# Shaping a nanobody against 4a-hydroxytetrahydrobiopterin dehydratase

The target, 4a-hydroxytetrahydrobiopterin dehydratase from Rhodobacterales: MSVTAATPSDWKTVGKTASITRRFEFPDYARTSAFLDRVNALSEETGLFPDLGFAATYVNVTIPDDPERDQFALRINEAYAEGAE

The starting binder, a nanobody of 118 residues: QVQLQESGGGLVQAGGSLRLSCAASGYTFSIIVMGWYRQAPGKEREFVAAIDIGGGASYADSVKGRFTISRDNAKNTVYLQMNSLKPEDTAVYYCAAHAIGRPVRLYWGQGTQVTVSS

This is the structural model for those sequences.
């Protein structure tokens, strides 16, 4: 029974695919880069690899439909909050 | 495997200028962000500037107004024009790049020395 709470409110459903997405913004590339490293570490730990569209100061994360989708989104939110200091 | 090669470092008087280049090779050219970090002796590596494939640039506060980053997407080459150099800009300058992939990977160059004498 690992039914989590509903999709975190700051993530949006993408069309009819049941994927969810959120845009993360950063003041500079160093913080963007650090976030990408944390997401990579989460992917290696869980085996879940989101699509990452990124630039110097933002990352768009799209998580596919997966039993762990909403929990992964929460962990990404936590990784973002850690970088906010 | 992406390889990054810096050039353009050297010795310059305070108030002078240098232009660094970094060329990427050896892999697909889906390099989204390229940029520069620097590391002075006894200090941690710090962010200097970055530019993405769409031309969006980001600068550290310490270099704003003095350094300008640009890139040639066709050559996957990034440039750092460094003006009004100060002794505190003395460091090894490293090129860095993020390329598309699973996982998204960060690549580093070997570094080029910039020395600003007073």
């Amino acid at each position: 029974m690992s039914v989590t709470a509903a999709t975190p409110s700051d993530w949006k459903t993408v069309g009819k695919t049941a994927s969810i997405t959120r845009r993360f913004e950063f003041p500079d590339y160093a913080r963007t880069s650090a976030f990408l490293d944390r997401v990579n570490a989460l992917s290696e730990e869980t085996g879940l690899f989101p699509d990452l569209g990124f630039a110097a100061t933002y990352v768009n994360v799209t998580i596919p439909d997966d039993p762990e989708r909403d929990q992964f989104a929460l962990r990404i939110n936590e990784a973002y909050a850690e970088g906010a200091e | 495997q992406v390889q990054l090669q810096e050039s353009g470092g050297g010795l310059v008087q305070a108030g002078g200028s240098l232009r660094l280049s970094c060329a990427a090779s050896g892999y697909t050219f889906s390099i989204i962000v390229m940029g520069w970090y620097r590391q002075a002796p006894g200090k941690e590596r710090e962010f200097v500037a970055a530019i993405d494939i769409g031309g969006g640039a980001s600068y550290a506060d310490s270099v704003k107004g003095r350094f300008t980053i640009s890139r040639d997407n066709a050559k996957n080459t990034v440039y750092l024009q460094m003006n009004s150099l100060k002794p505190e800009d003395t460091a090894v300058y490293y090129c860095a790049a993020h390329a598309i992939g699973r996982p998204v990977r960060l690549y580093w160059g070997q570094g080029t020395q910039v020395t600003v004498s007073s």

The site on the target combines a helical face (Tyr29, Ala30, Ser33, Leu36, Asn40, Ser43 and Glu44), a strand from Leu52 to Ala55, and the loop residues Asp28, Phe49 and Ala56. The nanobody meets it with its three binding loops, CDR1 to CDR3, and part of its framework. Numbering is sequential along each chain, with no antibody scheme.

All structures and outcomes here are computed, and no experiment backs them. Each round makes substitutions in the current lead, the best binder so far.

## Round 1: L106G

The binder's Leu106, in CDR3, only grazes the target's Tyr29 and Ser33. Would L106G tighten or loosen the predicted grip?

Neither, likely, so the current lead stays. Glycine makes no lasting contact, and the binder's Tyr37 leaves the target's Tyr29. The leucine appears to contribute little directly.

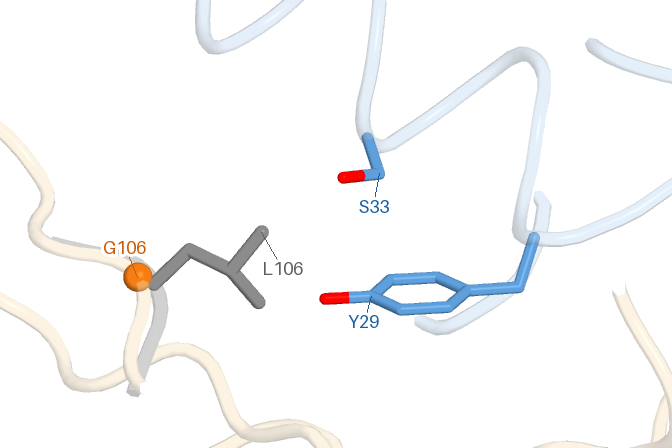
L106G beside the target's Tyr29 and Ser33, with the old side chain gray, the new one orange and target residues blue. Each close-up shows one of several predicted models, with close polar atoms joined by dashes; the text counts only contacts that most of the models share.

## Round 2: L106I

L106I gives the same peripheral leucine a differently branched shape. Is the variant a predicted improvement or a regression?

An improvement, and it becomes the current lead. Ile106 has no steady contact, but the binder's Tyr37 trades its contact with the target's Tyr29 for a hydrogen bond to Ser33. The binder's Val33 and His98 lose touch with the target's Ala56 and Ser33, respectively. The benefit seems indirect, perhaps a resettling of neighboring side chains.

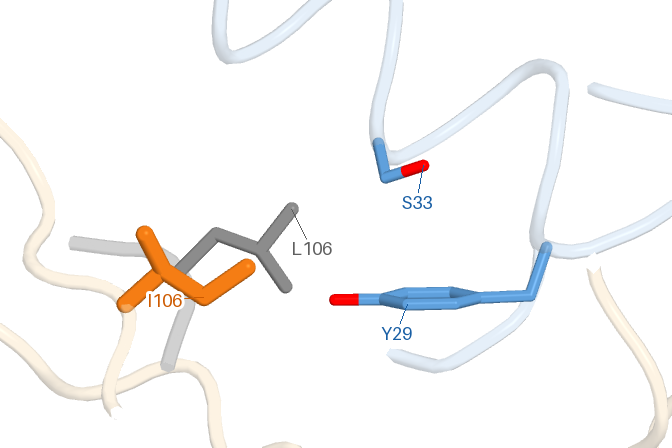
L106I near the target's Tyr29 and Ser33.

## Round 3: V33G, S58A and P103I

The binder's Val33, in CDR1, rests against the target's Tyr29, Phe54 and Ala55. Its Ser58, in CDR2, touches Tyr29 and hydrogen-bonds to that residue's backbone, while its Pro103, in CDR3, meets Asn40. Good or bad for predicted binding: V33G, S58A and P103I?

Bad, by a wide margin. No reliable binding pose emerges. Removing valine's nonpolar bulk and serine's hydroxyl could each be costly, but the three effects cannot be separated.

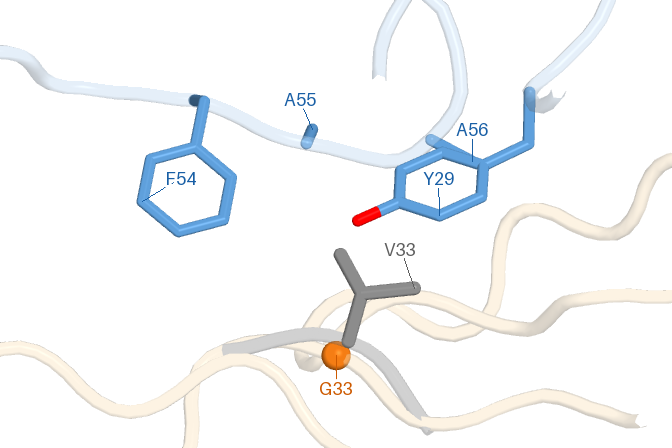
V33G, laid onto the earlier design's pose, with the target's Tyr29, Phe54, Ala55 and Ala56.

## Round 4: G56R, R102S and P103G

The binder's Gly56, in CDR2, brushes the target's Ala56. In CDR3, Arg102 lies against the target's Phe49 and Pro103 against Asn40. Do G56R, R102S and P103G hurt or help predicted binding?

They hurt badly, leaving the binder's placement uncertain. Two small residues in a row may strip CDR3 of contact surface and stiffness, while the new arginine may crowd CDR2.

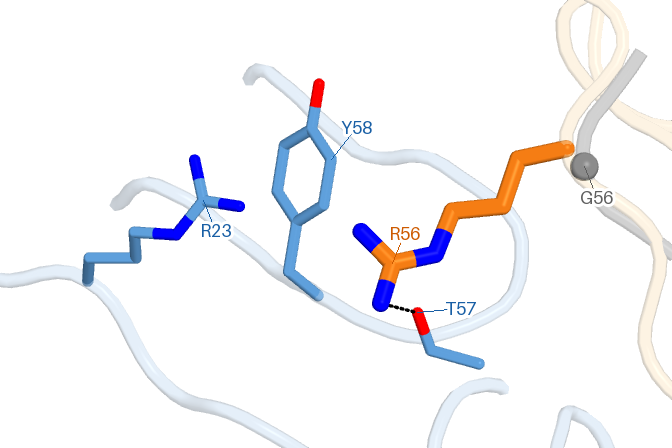
G56R near the target's Arg23, Thr57 and Tyr58.

## Round 5: S58D

The binder's Ser58 touches the target's Tyr29 and hydrogen-bonds to its backbone. Would the negative charge of S58D tighten or loosen the modelled grip?

Loosen it, so the serine stays. Asp58 keeps the hydrogen bond but now leans on the target's Asp28 and Thr57. The binder's Tyr37 returns from the target's Ser33 to Tyr29, its His98 takes over the bond to Ser33, and its Val33 regains Ala56. This reshuffling does not clearly explain the decline.

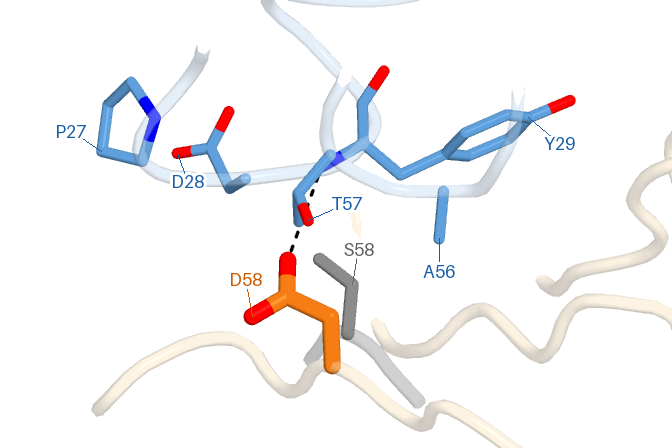
S58D among the target's Pro27, Asp28, Tyr29, Ala56 and Thr57.

## Round 6: D52L and R102E

The binder's Asp52, in CDR2, touches the target's Ala55 and Ala56 and hydrogen-bonds to the Ala56 backbone. Its Arg102 lies against Phe49. Are D52L and R102E a predicted improvement or a regression?

A large regression, with no dependable docking. Leucine's side chain cannot hydrogen-bond, and glutamate reverses a charge beside an aromatic ring. Either could be responsible.

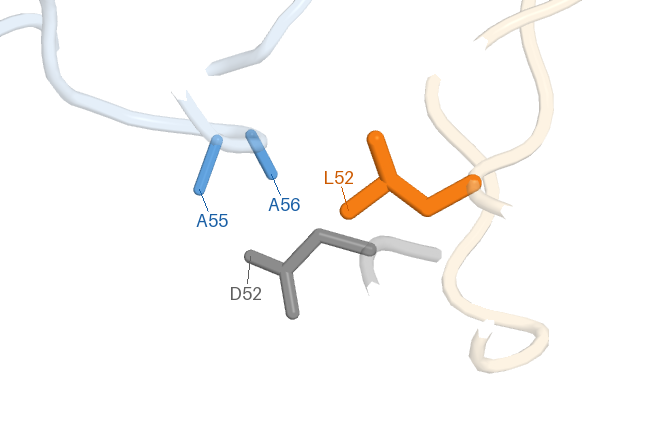
D52L beside the target's Ala55 and Ala56.

## Round 7: V33L

The binder's Val33 nestles among the target's Tyr29, Phe54 and Ala55. Is the extra carbon of V33L good or bad for predicted binding?

Very bad. This substitution alone leaves the complex without a credible arrangement. Leucine is also hydrophobic, so shape is the likely problem: the space seems to suit a short, branched side chain.

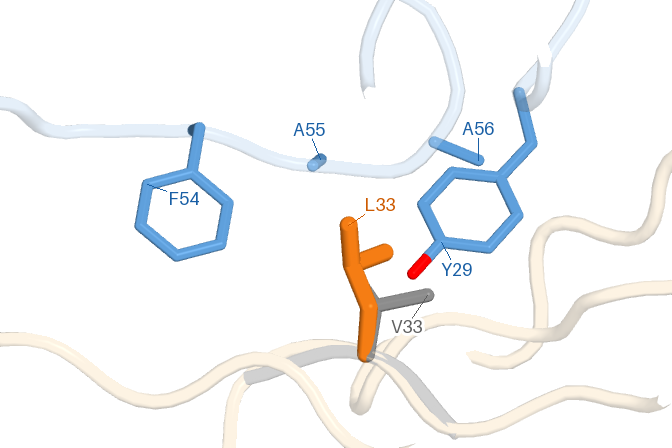
V33L with the target's Tyr29, Phe54, Ala55 and Ala56.

## Round 8: H98M

The binder's His98, in CDR3, hydrogen-bonds to the target's Tyr29 and presses against both Tyr29 and Phe54. Say whether H98M hurts or helps predicted binding.

It hurts severely, and no trustworthy pose remains. Methionine offers neither a flat ring nor a good hydrogen-bonding group, and this spot by two aromatic residues probably rewards that combination.

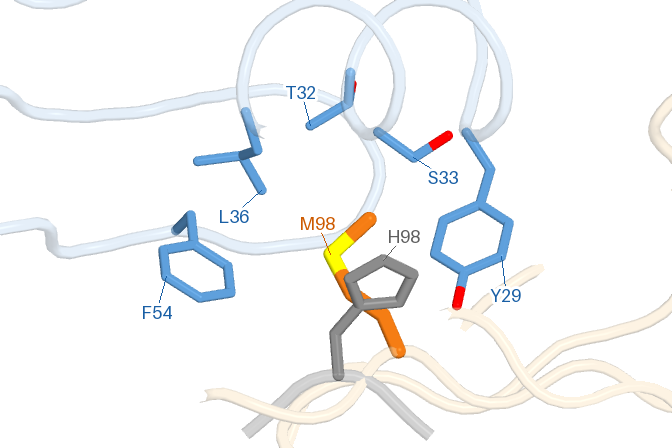
H98M with the target's Tyr29, Thr32, Ser33, Leu36 and Phe54.

## Round 9: A50P

The binder's Ala50, at the start of CDR2, touches the target's Tyr29. Would A50P tighten or loosen the predicted hold?

Loosen it. Proline still touches Tyr29, but the binder's Asp52 loses both its contact with the target's Ala55 and its bond to Ala56. The bond to the target's Ser33 passes from the binder's Tyr37 to His98. Proline's constrained backbone may pull nearby Asp52 out of position.

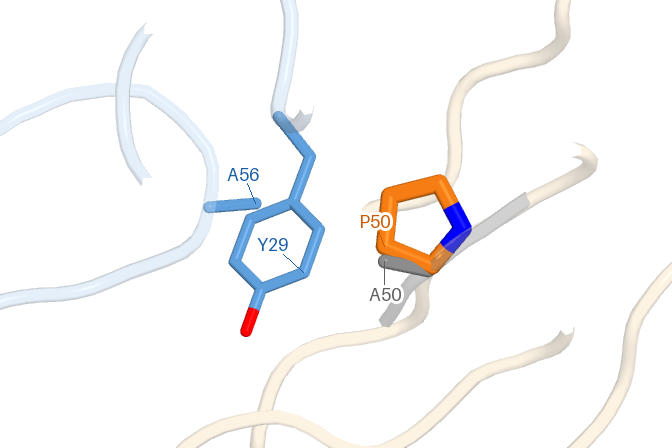
A50P with the target's Tyr29 and Ala56.

## Round 10: G56K and S58R

The binder's Gly56 skims the target's Ala56, and its Ser58 bonds to the Tyr29 backbone. Do G56K and S58R make a predicted improvement or a regression?

A steep regression, with no settled binding mode. Positive charges might seem suited to the target's nearby Asp28, but these long side chains may not fit where CDR2 approaches so closely.

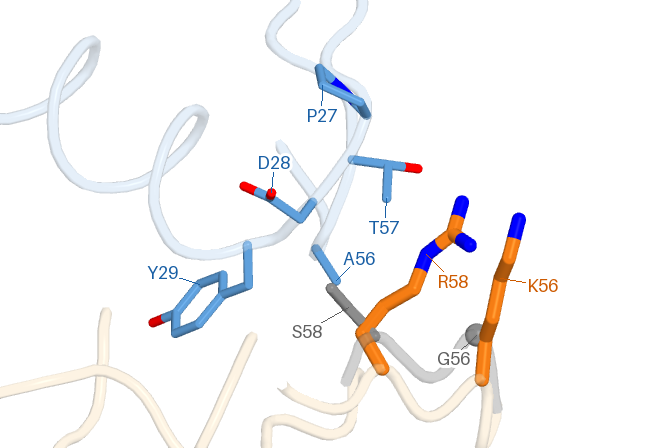
S58R and G56K with the target's Pro27, Asp28, Tyr29, Ala56 and Thr57.

## Round 11: I32Q, I100L and P103L

The binder's Ile32, in CDR1, touches the target's Phe54. In CDR3, Ile100 has no steady partner and Pro103 meets the target's Asn40. Good or bad for predicted binding: I32Q, I100L and P103L?

Very good, and all three enter the current lead. Gln32 keeps the Phe54 contact, Leu100 reaches the target's Leu52 and Phe54, and Leu103 spreads across Asn40, Glu44 and Phe49. The binder's His98 regains the target's Ser33, while its Tyr37, Phe47 and Val104 let go of Ser33, Ala30 and Leu52, respectively. Better coverage of nonpolar surface plausibly outweighs these losses, though no single substitution can take the credit.

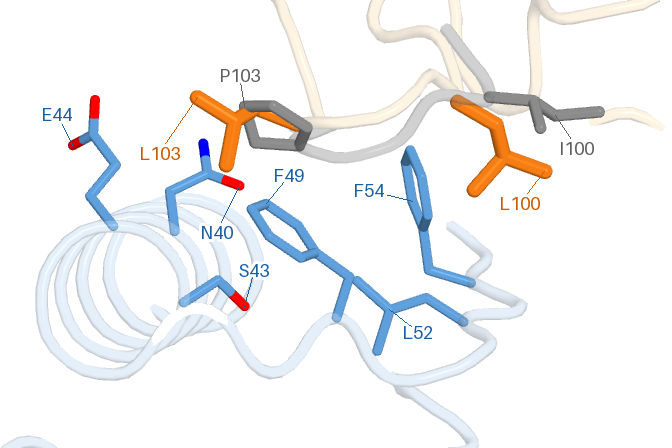
P103L and I100L with the target's Asn40, Ser43, Glu44, Phe49, Leu52 and Phe54.

## Round 12: D52S, S58T and L100M

The binder's Asp52 and Ser58 bond to the target's backbone at Ala56 and Tyr29, and its Leu100 covers Leu52 and Phe54. Do D52S, S58T and L100M hurt or help predicted binding?

They hurt greatly. Ser52 keeps its bond, but Thr58 abandons the target's Tyr29 for Thr57, and Met100 retains only Phe54. Fresh contacts from the binder's Val33 and Tyr37 do not compensate. The lost hydrogen bond and thinner cover of the strand may both contribute.

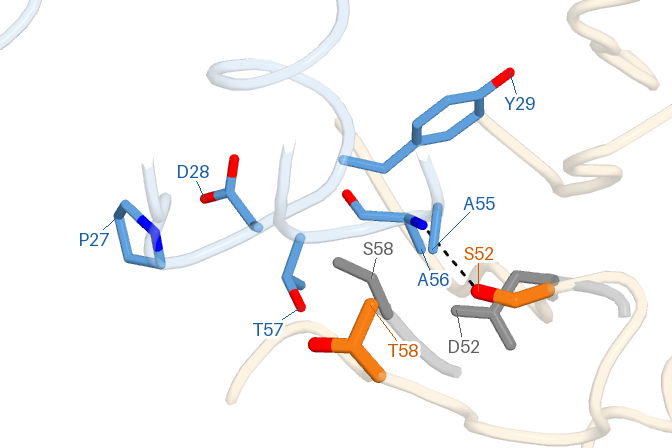
S58T and D52S with the target's Pro27, Asp28, Tyr29, Ala55, Ala56 and Thr57.

## Round 13: S58D

In the current lead, Ser58 still touches the target's Tyr29 and bonds to its backbone. Would S58D tighten or loosen the predicted grip in this background?

Loosen it considerably. Asp58 keeps both interactions and adds contact with the target's Asp28, while the binder's His98 slips off Ser33. Such small shifts do not account for so large a drop.

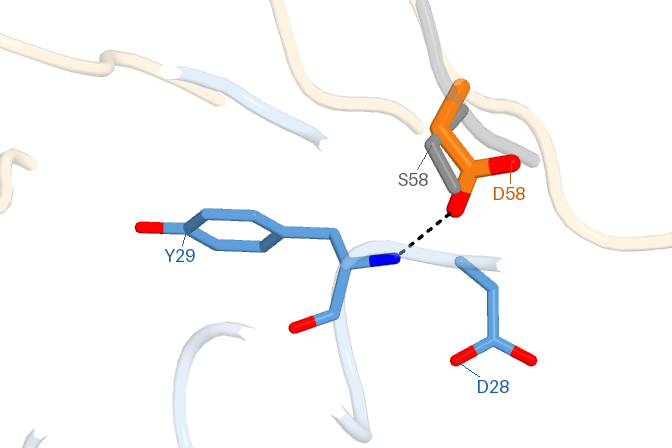
S58D beside the target's Asp28 and Tyr29.

## Round 14: A50V, A99N and L103K

The binder's Ala50 touches the target's Tyr29, its Ala99 in CDR3 grazes Phe54, and its Leu103 spans Asn40, Glu44 and Phe49. Are A50V, A99N and L103K a predicted improvement or a regression?

A major regression, with no convincing placement. Valine may crowd Tyr29, and asparagine and lysine bring polar groups toward aromatic surface. The individual costs are unknown.

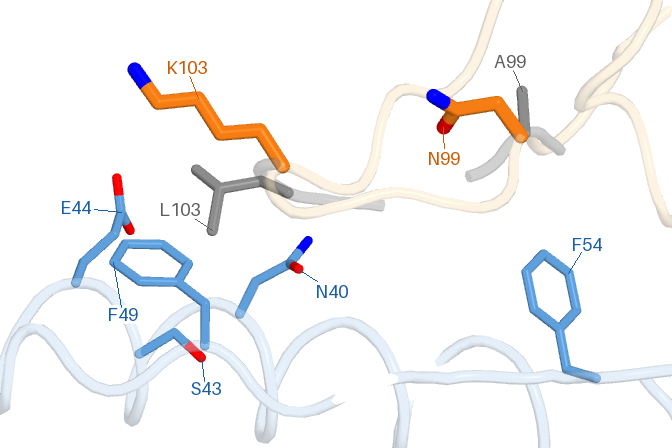
L103K and A99N, laid onto the earlier design's pose, with the target's Asn40, Ser43, Glu44, Phe49 and Phe54.

## Round 15: F29S and S58D

The binder's Phe29, in CDR1, has no lasting target contact, while its Ser58 touches and bonds to the target's Tyr29. Good or bad for predicted binding: F29S with S58D?

Good, and the pair joins the current lead. Ser29 also stays clear of the target, and Asp58 makes the same contacts as in round 13. Since S58D alone does much worse in this background, F29S makes the difference, although it is never tried by itself. The contacts do not show why; a change in how CDR1 sits is one possibility.

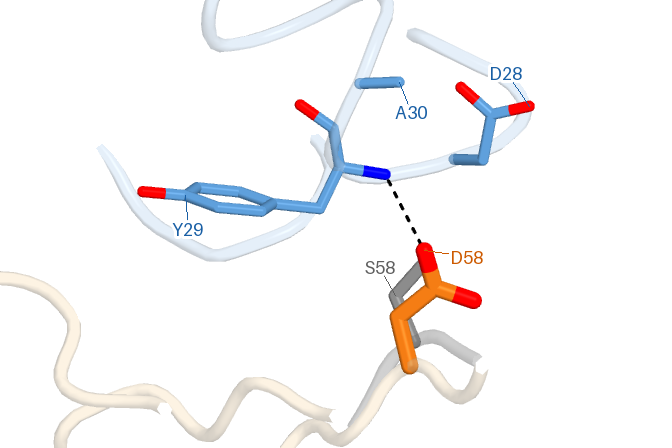
S58D with the target's Asp28, Tyr29 and Ala30.

## Round 16: D52Y and V104P

The binder's Asp52 touches the target's Ala55 and bonds to the Ala56 backbone. Its Val104, in CDR3, rests on Leu36 and Phe54 and hydrogen-bonds through its own backbone to Asn40. Say whether D52Y and V104P hurt or help predicted binding.

They hurt heavily, and the binder finds no clear position. Tyrosine may be too bulky for aspartate's place, and proline lacks the backbone hydrogen that the Asn40 bond may need.

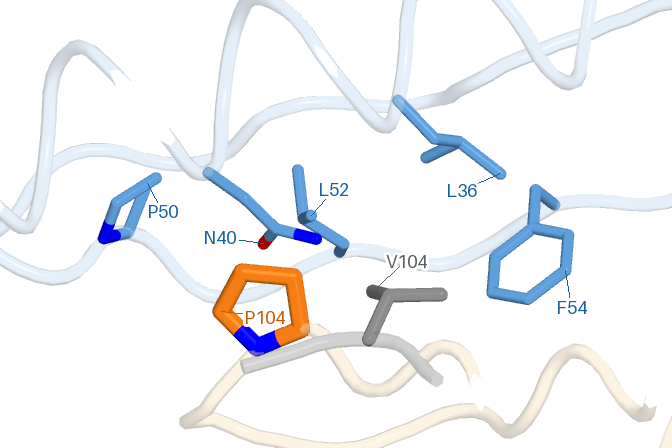
V104P with the target's Leu36, Asn40, Pro50, Leu52 and Phe54.

## Round 17: D52S and R102Q

The binder's Asp52 bonds to the target's Ala56 backbone, and its Arg102 lies against Phe49. Would D52S and R102Q tighten or loosen the modelled grip?

Loosen it sharply. Gln102 still meets Phe49 and Ser52 touches Ala55, but this time serine makes no backbone bond. Other contacts shift, with the binder's Asp58 leaning on the target's Thr57 instead of Tyr29 and its His98 leaving Ser33. Serine may be a less reliable anchor, and losing arginine's charge could also matter.

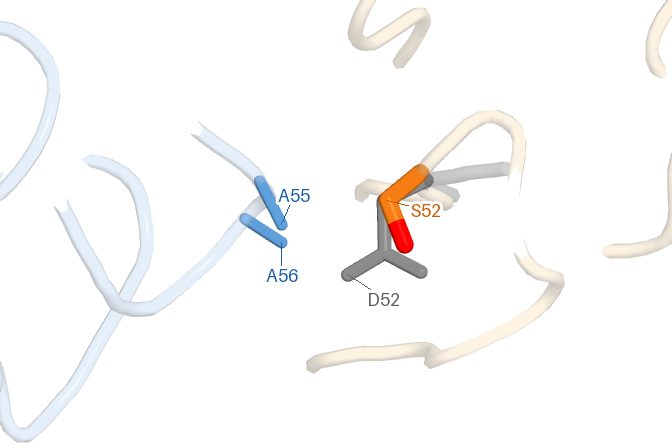
D52S beside the target's Ala55 and Ala56.

## Round 18: L100F, L103K and I106V

The binder's Leu100 covers the target's Leu52 and Phe54, its Leu103 spans Asn40, Glu44 and Phe49, and its Ile106 brushes Ser33. Are L100F, L103K and I106V a predicted improvement or a regression?

A large regression. Lys103 forms a salt bridge with Glu44 and keeps Asn40 but gives up Phe49. Phe100 only skims the strand, Val106 has no steady contact, and the binder's His98 leaves the target's Ser33. The salt bridge apparently cannot repay the lost nonpolar contact.

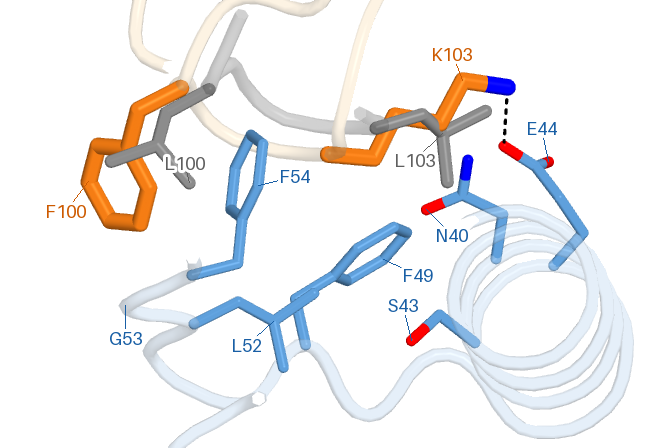
L103K and L100F with the target's Asn40, Ser43, Glu44, Phe49, Leu52, Gly53 and Phe54.

## What this target wants from a binder

The best design comes from round 15 and carries F29S, I32Q, S58D, I100L, P103L and L106I. Its modelled interface is confident, and it is predicted to bind far better than the starting nanobody.

Its sequence: QVQLQESGGGLVQAGGSLRLSCAASGYTSSIQVMGWYRQAPGKEREFVAAIDIGGGADYADSVKGRFTISRDNAKNTVYLQMNSLKPEDTAVYYCAAHALGRLVRIYWGQGTQVTVSS

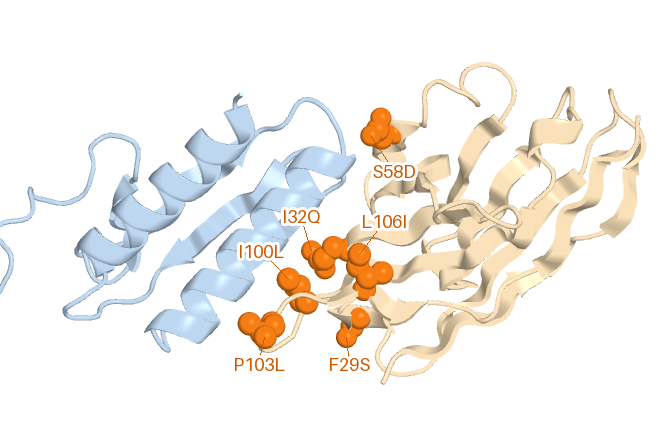
The final complex, with the target pale blue, the binder pale orange and side chains that differ from the start as orange spheres.

The predictions favor a close fit around the target's Tyr29 and Phe54. The binder's Val33 and His98 touch both rings, with Phe47 and Ala50 also against Tyr29 and Gln32 against Phe54. Single substitutions support a compact branched side chain at binder position 33, a hydrogen-bonding ring at 98, and alanine over proline at 50.

In CDR2, the favored designs keep hydrogen bonds to the target's backbone from Asp52 and from position 58. Serine is the safer choice at 58, since aspartate comes out ahead only alongside F29S. In CDR3, they keep Leu100 on the strand, Arg102 and Leu103 against the target's Phe49, and Val104 bonded to Asn40, though this evidence comes from combined substitutions. Ile106 appears to help indirectly.

The predictions argue against enlarging Val33, stiffening CDR2 with proline, crowding it with long positive side chains, or trading CDR3's nonpolar contacts for a salt bridge.